Scientist: The target is an Immunity protein 35 domain-containing protein from Nocardia.

Target sequence: MWSEAADLELLMDRLAAAGVAMLLRVDVERFDAGRPHWTVLLSGPALYPDNTIRVDAHGLGTGITRGLQRLREHDGDWEWLDDWV

Starting nanobody, numbered sequentially along the chain: QVQLVESGGGLVQAGGSLRLSCAASRRSLSKYTVAWFRQAPGKEREFVAKISAHSGVTTYGDSVKGRFTISRDKGKNTVYLQMDSLKPEDTAVYYCAAIRPLELLSPTDDYAYWGQGTQVTVSS

Computed backbone of the complex, before any changes:
């Protein structure tokens, strides 16, 4: 079993319970152009309507870290994110 | 940054057991994936076992599976490697290492933090 995937699943479940959806995507055009091709998108009721967080990065872990760092700065109970970033 | 110190190494007869400890200071290990590696003279460093930061999922190298057990004591800020049924081939310097789990999702060459190592010698 991939322990990294298990941690990511736990993170995504915790975010969902707090009203944050996390979407992870590879963009083919940015990949082909040598640009930051991972997109991490945070959205959902806790960020509704206008506080969607988008990060484009060269690596998935970097993208998630930066997205969570921005989320940590939002109003709400986000102190638990300190265990991840 | 976290500081790691291994202990519990020593000389043991084949078939015996040892428990290694990886104690952390300055920061809690609770946010780190922790792994044990070993290196025998003239050989490349070998992955032994790891325990994930949040899920607690364990992974073992093929040569130690069924004989070694990695565990975490969050109250003591320590990760253990229980080594049973030791063989002369297990003789090595054992290192603990720590990394944030999100760093393992991106390309990386190495773990971020390392202990200084503890010698394990298994005699025939």
């Amino acid at each position: 079993m991939w322990s990294e995937a298990a941690d990511l699943e736990l993170l995504m479940d915790r975010l969902a319970a707090a009203g944050v959806a996390m979407l992870l995507r590879v963009d083919v055009e940015r990949f082909d152009a040598g640009r930051p091709h991972w997109t991490v998108l945070l959205s959902g009721p806790a960020l509704y309507p206008d506080n969607t967080i988008r990060v484009d990065a060269h690596g998935l872990g970097t993208g998630i870290t930066r997205g969570l760092q921005r989320l940590r700065e939002h109003d709400g109970d986000w102190e638990w994110l300190d265990d991840w970033v | 940054q976290v500081q790691l110190v291994e202990s519990g190494g020593g000389l043991v007869q084949a078939g015996g057991s040892l428990r290694l400890s990886c104690a952390a200071s300055r920061r809690s290990l609770s946010k780190y994936t922790v792994a044990w590696f070993r290196q025998a003279p003239g050989k490349e460093r070998e992955f032994v076992a790891k325990i994930s930061a949040h899920s607690g999922v364990t992974t073992y190298g093929d040569s130690v599976k069924g004989r070694f057990t990695i565990s975490r004591d969050k109250g003591k800020n320590t990760v253990y490697l229980q080594m049973d049924s030791l063989k002369p081939e297990d003789t090595a310097v054992y290192y603990c290492a720590a990394i944030r789990p999100l760093e393992l999702l991106s390309p990386t060459d190495d773990y971020a933090y390392w202990g200084q190592g503890t010698q394990v010698t298994v005699s025939s």

The structures and outcomes here are all computed rather than measured, with a model's rating of the interface standing in for binding.

What does P to F at position 101, in the binder's CDR3, do?

Colleague: It scores above the starting design and becomes the running best. Proline rests only against target D7, whereas phenylalanine also reaches E4, L8 and W84. The aromatic ring probably covers a hydrophobic patch that proline is too small to fill, outweighing the contacts that binder H54 loses with target D83.

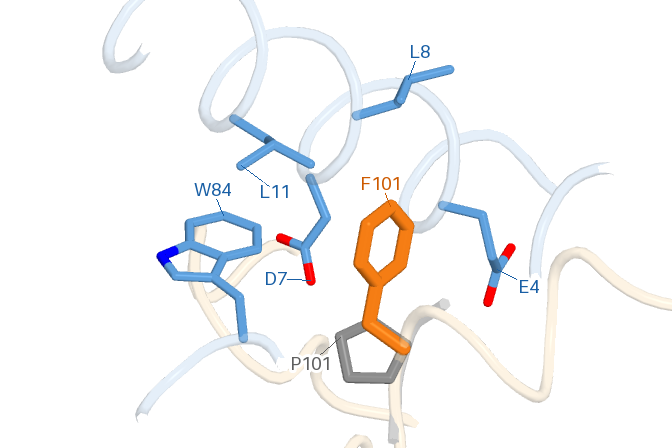
P to F at position 101 near target E4, D7, L8, L11 and W84, with the old side chain gray, the new one orange and target residues blue. Here and below, any dashes link polar atoms that lie close in one sampled model; the text follows the consensus of the predictions, so the two can differ.

Scientist: And D to N at position 110, further along CDR3?

Colleague: The score is about level, so the running best stands. Neither residue keeps a steady contact with the target, which may be why removing the charge matters so little.

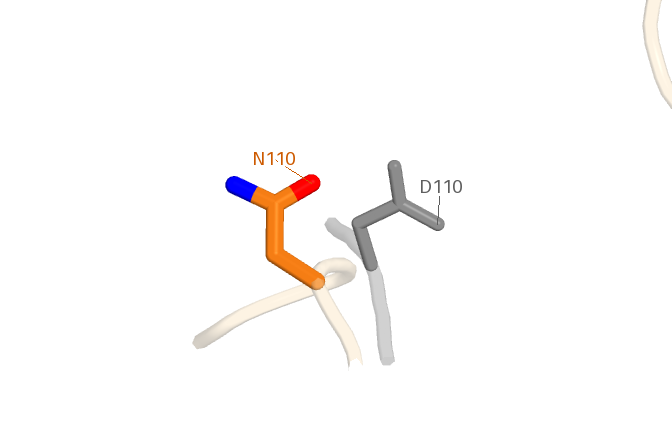
D to N at position 110, with no target residue near enough to draw.

Scientist: How does S to Y at position 55, in CDR2, fare?

Colleague: It is essentially a tie, and serine stays. Serine lies against target A6 and hydrogen-bonds to target D7 through both its backbone and its hydroxyl. Tyrosine keeps the A6 contact and the backbone bond but gives up the side-chain bond. That bond may be dispensable, or new contacts from binder S30 and K31 to target D83 and W84 may compensate.

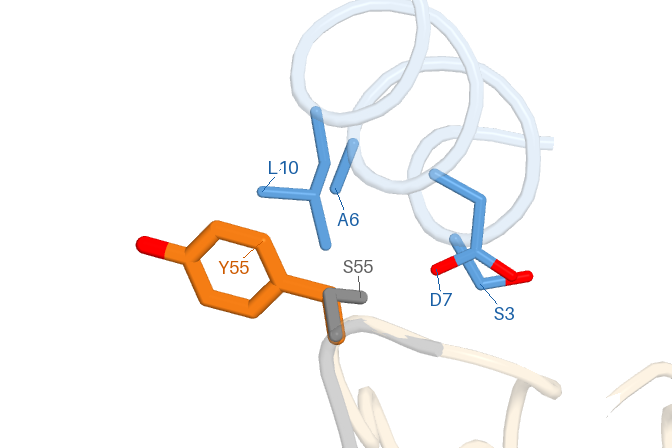
S to Y at position 55 beside target S3, A6, D7 and L10.

Scientist: What about L to I at position 105, in CDR3?

Colleague: That is a large predicted loss, and leucine is kept. Leucine only grazes target E4, L60, G61 and I64, yet with isoleucine the model cannot place the binder reliably. Such light contacts don't explain the drop. Isoleucine branches closer to the backbone, which might disturb the loop's shape.

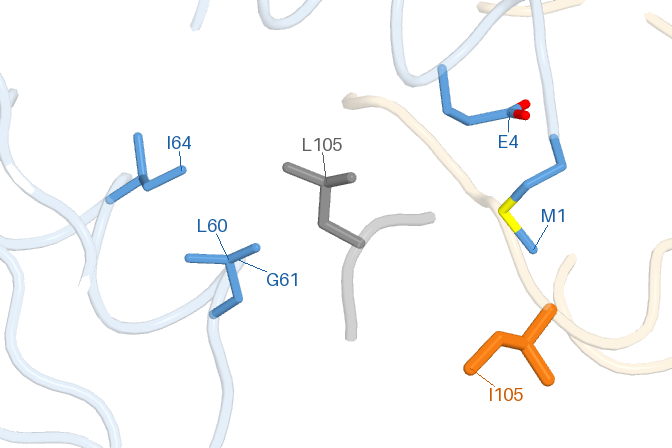
L to I at position 105, overlaid on the earlier design's pose, with target M1, E4, L60, G61 and I64.

Scientist: Back in CDR2, what happens with S to P at position 55?

Colleague: This candidate scores far below the running best and is dropped. Proline still meets target A6, but it has neither a backbone NH nor a hydroxyl, and both hydrogen bonds to target D7 vanish. Binder H54 also stops pressing against D7. Since tyrosine keeps the backbone bond and is tolerated, the backbone looks like the important part here.

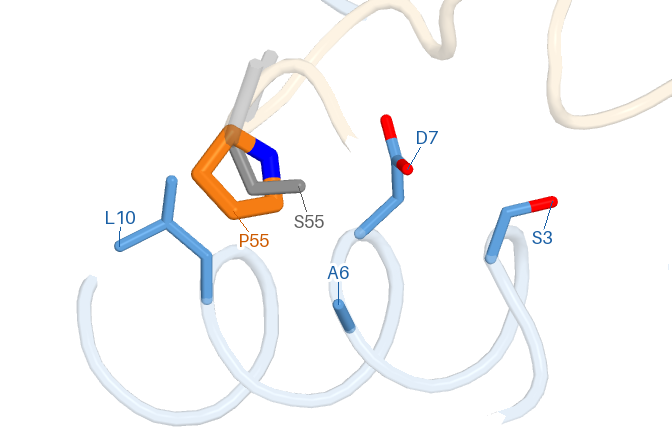
S to P at position 55 beside target S3, A6, D7 and L10.

Scientist: Next is L to D at position 102, in CDR3.

Colleague: It is far inferior by the score, so leucine remains. Leucine sits against target I64 and T65, while the aspartate variant has no dependable predicted placement. A short, charged side chain is probably a poor match for this largely nonpolar helix surface, where it would shed water with little in return.

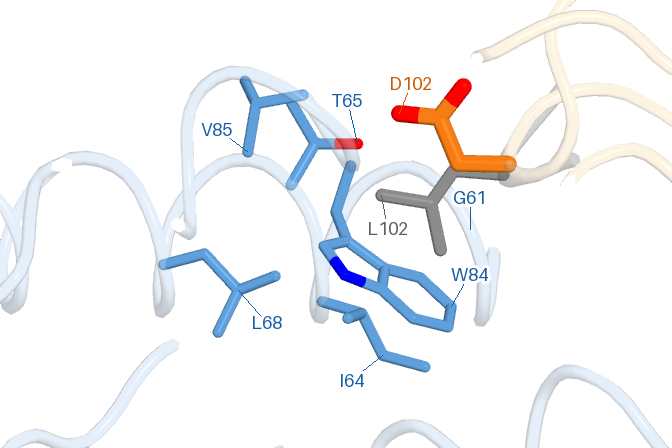
L to D at position 102, overlaid on the earlier design's pose, with target G61, I64, T65, L68, W84 and V85.

Scientist: How does V to P at position 57, in CDR2, compare?

Colleague: It scores below the running best and is not carried forward. Valine touches target S3, and proline touches both S3 and A6, but binder S52 loses its hydrogen bond to target D7. Proline's restricted backbone may shift CDR2, though the contacts alone don't settle the cause.

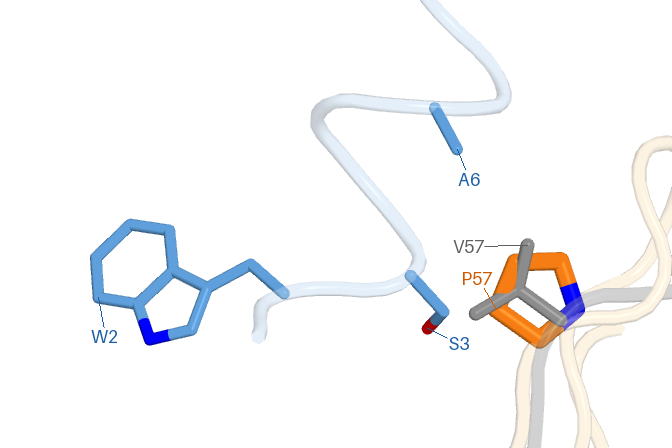
V to P at position 57 near target W2, S3 and A6.

Scientist: What of S to G at position 52, in the same loop?

Colleague: That brings a predicted gain and makes a new running best. Serine contacts target S3 and hydrogen-bonds to target D7, whereas glycine merely brushes them. Binder H54 and F101 lose some packing too, against target D7 and E4 respectively. In CDR1, however, S30 gains a hydrogen bond to target D83, and K31 settles against target W84. Removing the side chain may let the binder seat differently, and the serine's bond appears not to be essential.

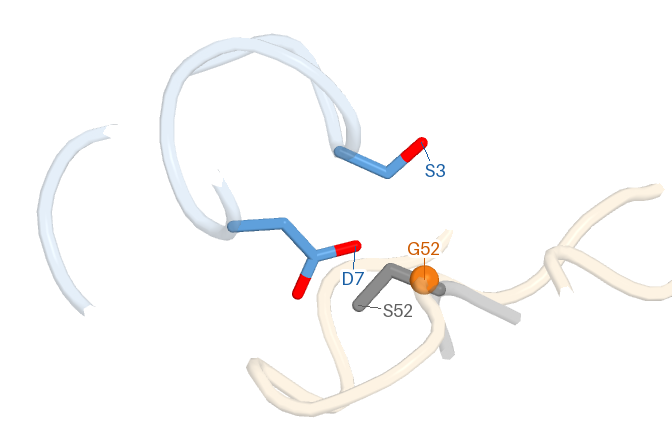
S to G at position 52 next to target S3 and D7.

Scientist: And L to F at position 102?

Colleague: The predicted loss is large, and the mutation is discarded. Leucine now contacts target I64, T65 and V85. Phenylalanine keeps T65 and V85 but trades I64 for W84, while binder S30 and K31 lose their contacts with target D83 and W84. With aspartate also scoring poorly, this site seems to need leucine's size and shape as well as its hydrophobicity.

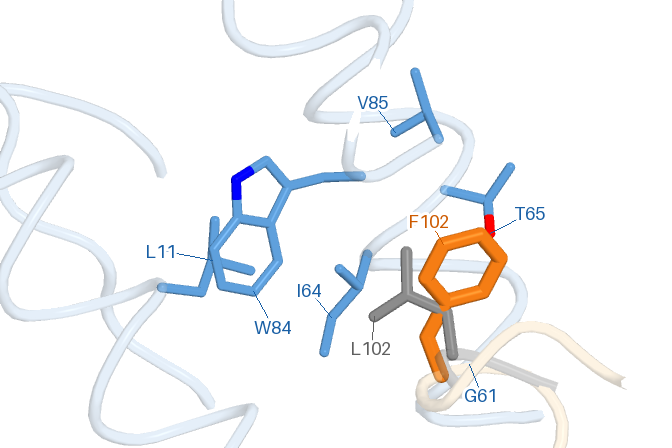
L to F at position 102 among target L11, G61, I64, T65, W84 and V85.

Scientist: What does T to L at position 33, in CDR1, give?

Colleague: It scores well below the running best, a large drop, so threonine stays. Threonine only skims target E4 and D7, while leucine presses against S3 and E4. Binder K31, K50 and H54 pick up contacts, but those from S30 to target D83 and from K31 to target W84 disappear. A bulkier, nonpolar group may fit poorly against this polar surface and displace CDR1.

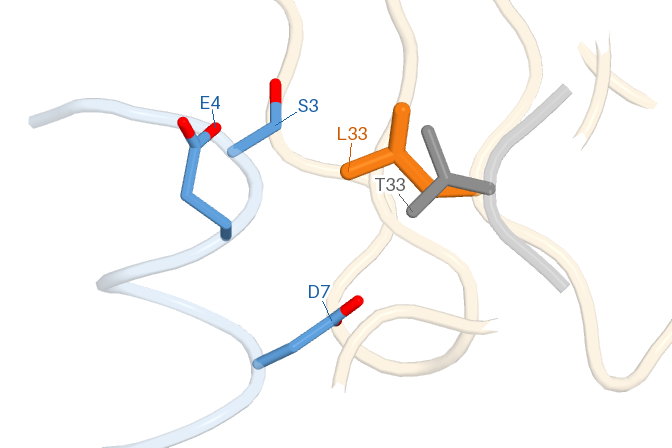
T to L at position 33 facing target S3, E4 and D7.

Scientist: Returning to CDR3, what about F to W at position 101?

Colleague: This candidate is superior by the score and takes over as the running best. Tryptophan keeps phenylalanine's contacts with target D7, L8 and W84, extends to L11, and hydrogen-bonds to the backbone of W84. Binder L105 loses touch with target L8. The larger ring probably fills the patch better, and its NH offers a donor that phenylalanine lacks.

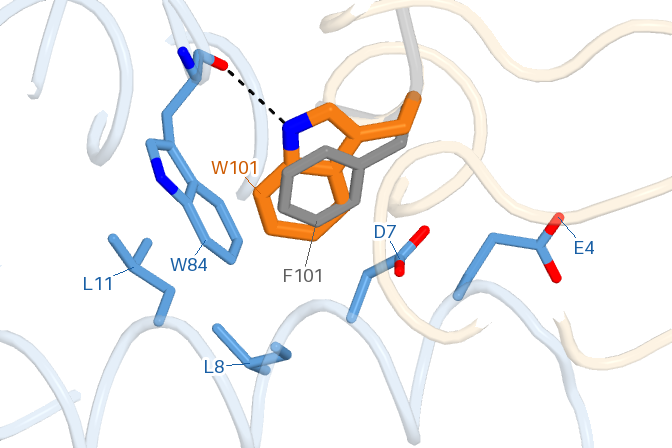
F to W at position 101 with target E4, D7, L8, L11 and W84.

Scientist: How does A to W at position 53, in CDR2, turn out?

Colleague: The score hardly moves, and alanine is retained. Both residues hydrogen-bond to target D7 through their backbone, and the big ring adds no contact of its own. A few contacts shift nearby, including a new bond from binder T33 to target E4, with no net benefit.

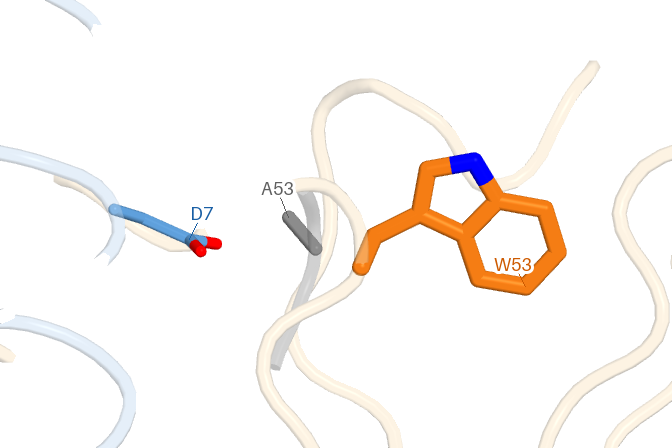
A to W at position 53 beside target D7.

Scientist: And S to D at position 106, in CDR3?

Colleague: It scores above the running best and replaces it. In that design serine hydrogen-bonds only to the backbone of target L60. Aspartate nestles against target G59 and G61, bonds to the backbone of L60, G61 and T62, and also bonds to the T62 side chain. Binder L105 gains contact with G61 as well. These target residues lie at the start of a helix, where backbone NH groups are exposed, so the carboxylate probably acts as a helix cap.

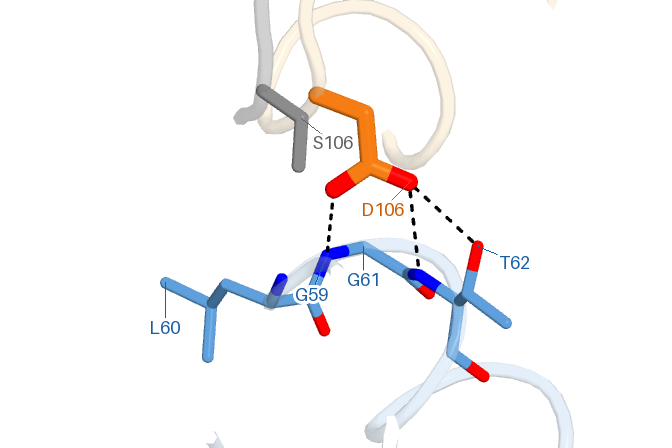
S to D at position 106 with target G59, L60, G61 and T62.

Scientist: What follows from L to A at position 104, in that loop?

Colleague: A large predicted loss follows, so leucine is kept. It lies against target E4, and with alanine the model finds no convincing arrangement for the complex. Leucine may shield the nonpolar stem of E4 or brace CDR3, since that contact alone hardly accounts for so big an effect.

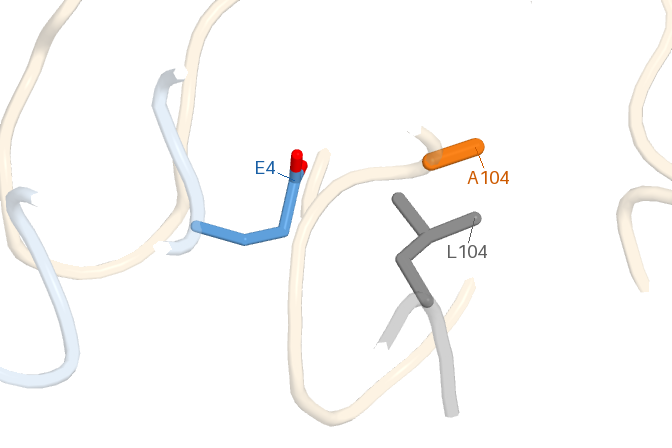
L to A at position 104, overlaid on the earlier design's pose, with target E4.

Scientist: How about S to N at position 30, in CDR1?

Colleague: It scores about even with the running best, which is unchanged. Serine and asparagine both touch target D83 and hydrogen-bond to it, so one small polar donor seems to stand in for the other.

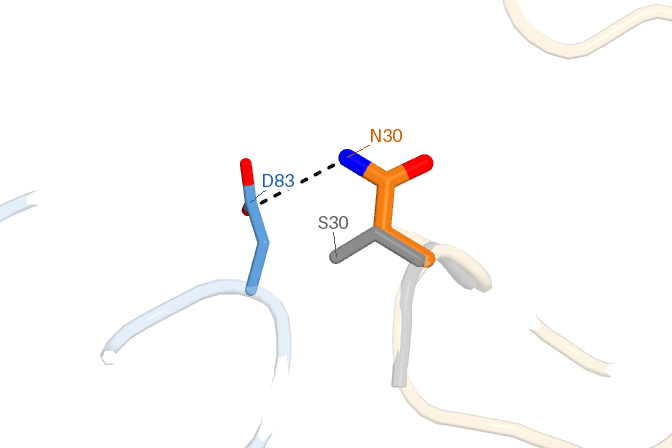
S to N at position 30 next to target D83.

Scientist: What does L to P at position 105 do?

Colleague: By the score it is far inferior, and it is set aside. Leucine now fits against target E4, L60 and G61, whereas the proline variant cannot be positioned with any certainty. Proline and isoleucine both constrain the backbone more than leucine does, which suggests that this position is sensitive to loop geometry.

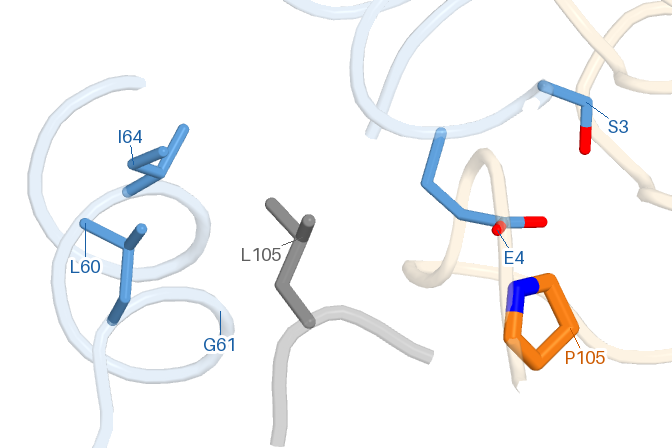
L to P at position 105, overlaid on the earlier design's pose, with target S3, E4, L60, G61 and I64.

Scientist: And S to K at position 30?

Colleague: There is no real change in score, so serine stays. Lysine still touches target D83 and replaces the hydrogen bond with a salt bridge, while binder V57 gains contact with target W2. The charge pair may add little if it is exposed to water.

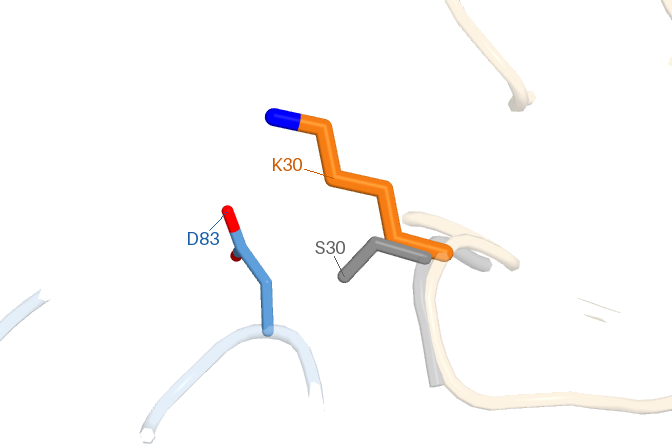
S to K at position 30 next to target D83.

Scientist: Which design comes out best overall?

Colleague: The one carrying S to G at position 52, P to W at position 101 by way of F, and S to D at position 106. It scores far above the start, and its interface is predicted with confidence.

Final sequence: QVQLVESGGGLVQAGGSLRLSCAASRRSLSKYTVAWFRQAPGKEREFVAKIGAHSGVTTYGDSVKGRFTISRDKGKNTVYLQMDSLKPEDTAVYYCAAIRWLELLDPTDDYAYWGQGTQVTVSS

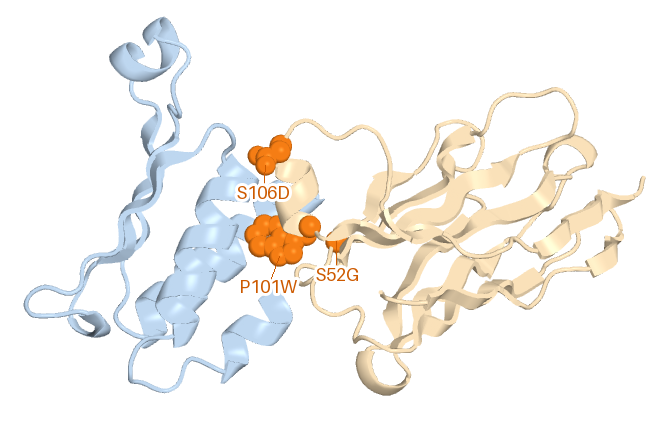
The whole final complex, with the target pale blue, the binder pale orange and side chains that differ from the start as orange spheres.

Scientist: So what does this target want from a binder?

Colleague: In CDR3, the predictions favor a large aromatic at position 101, with tryptophan the best tried, covering target L8, L11 and W84. They favor aspartate at 106 against the helix start at target L60 to T62. Between these, they favor leucines: at 102 against target I64, T65 and V85, at 104 against E4, and at 105 against E4, L60 and G61.

In CDR2, they favor glycine at 52 and a backbone at 53 to 55 that can hydrogen-bond to target D7. Binder K50 forms a salt bridge with target E4, and binder K31 and H54 contact target D83 and W84, although none of those binder positions is varied. Position 30 accepts serine, asparagine or lysine facing target D83, and the mutation at 53, tyrosine at 55 and asparagine at 110 make little difference.

The predictions argue against proline at 55, 57 or 105, isoleucine at 105, aspartate or phenylalanine at 102, alanine at 104 and leucine at 33.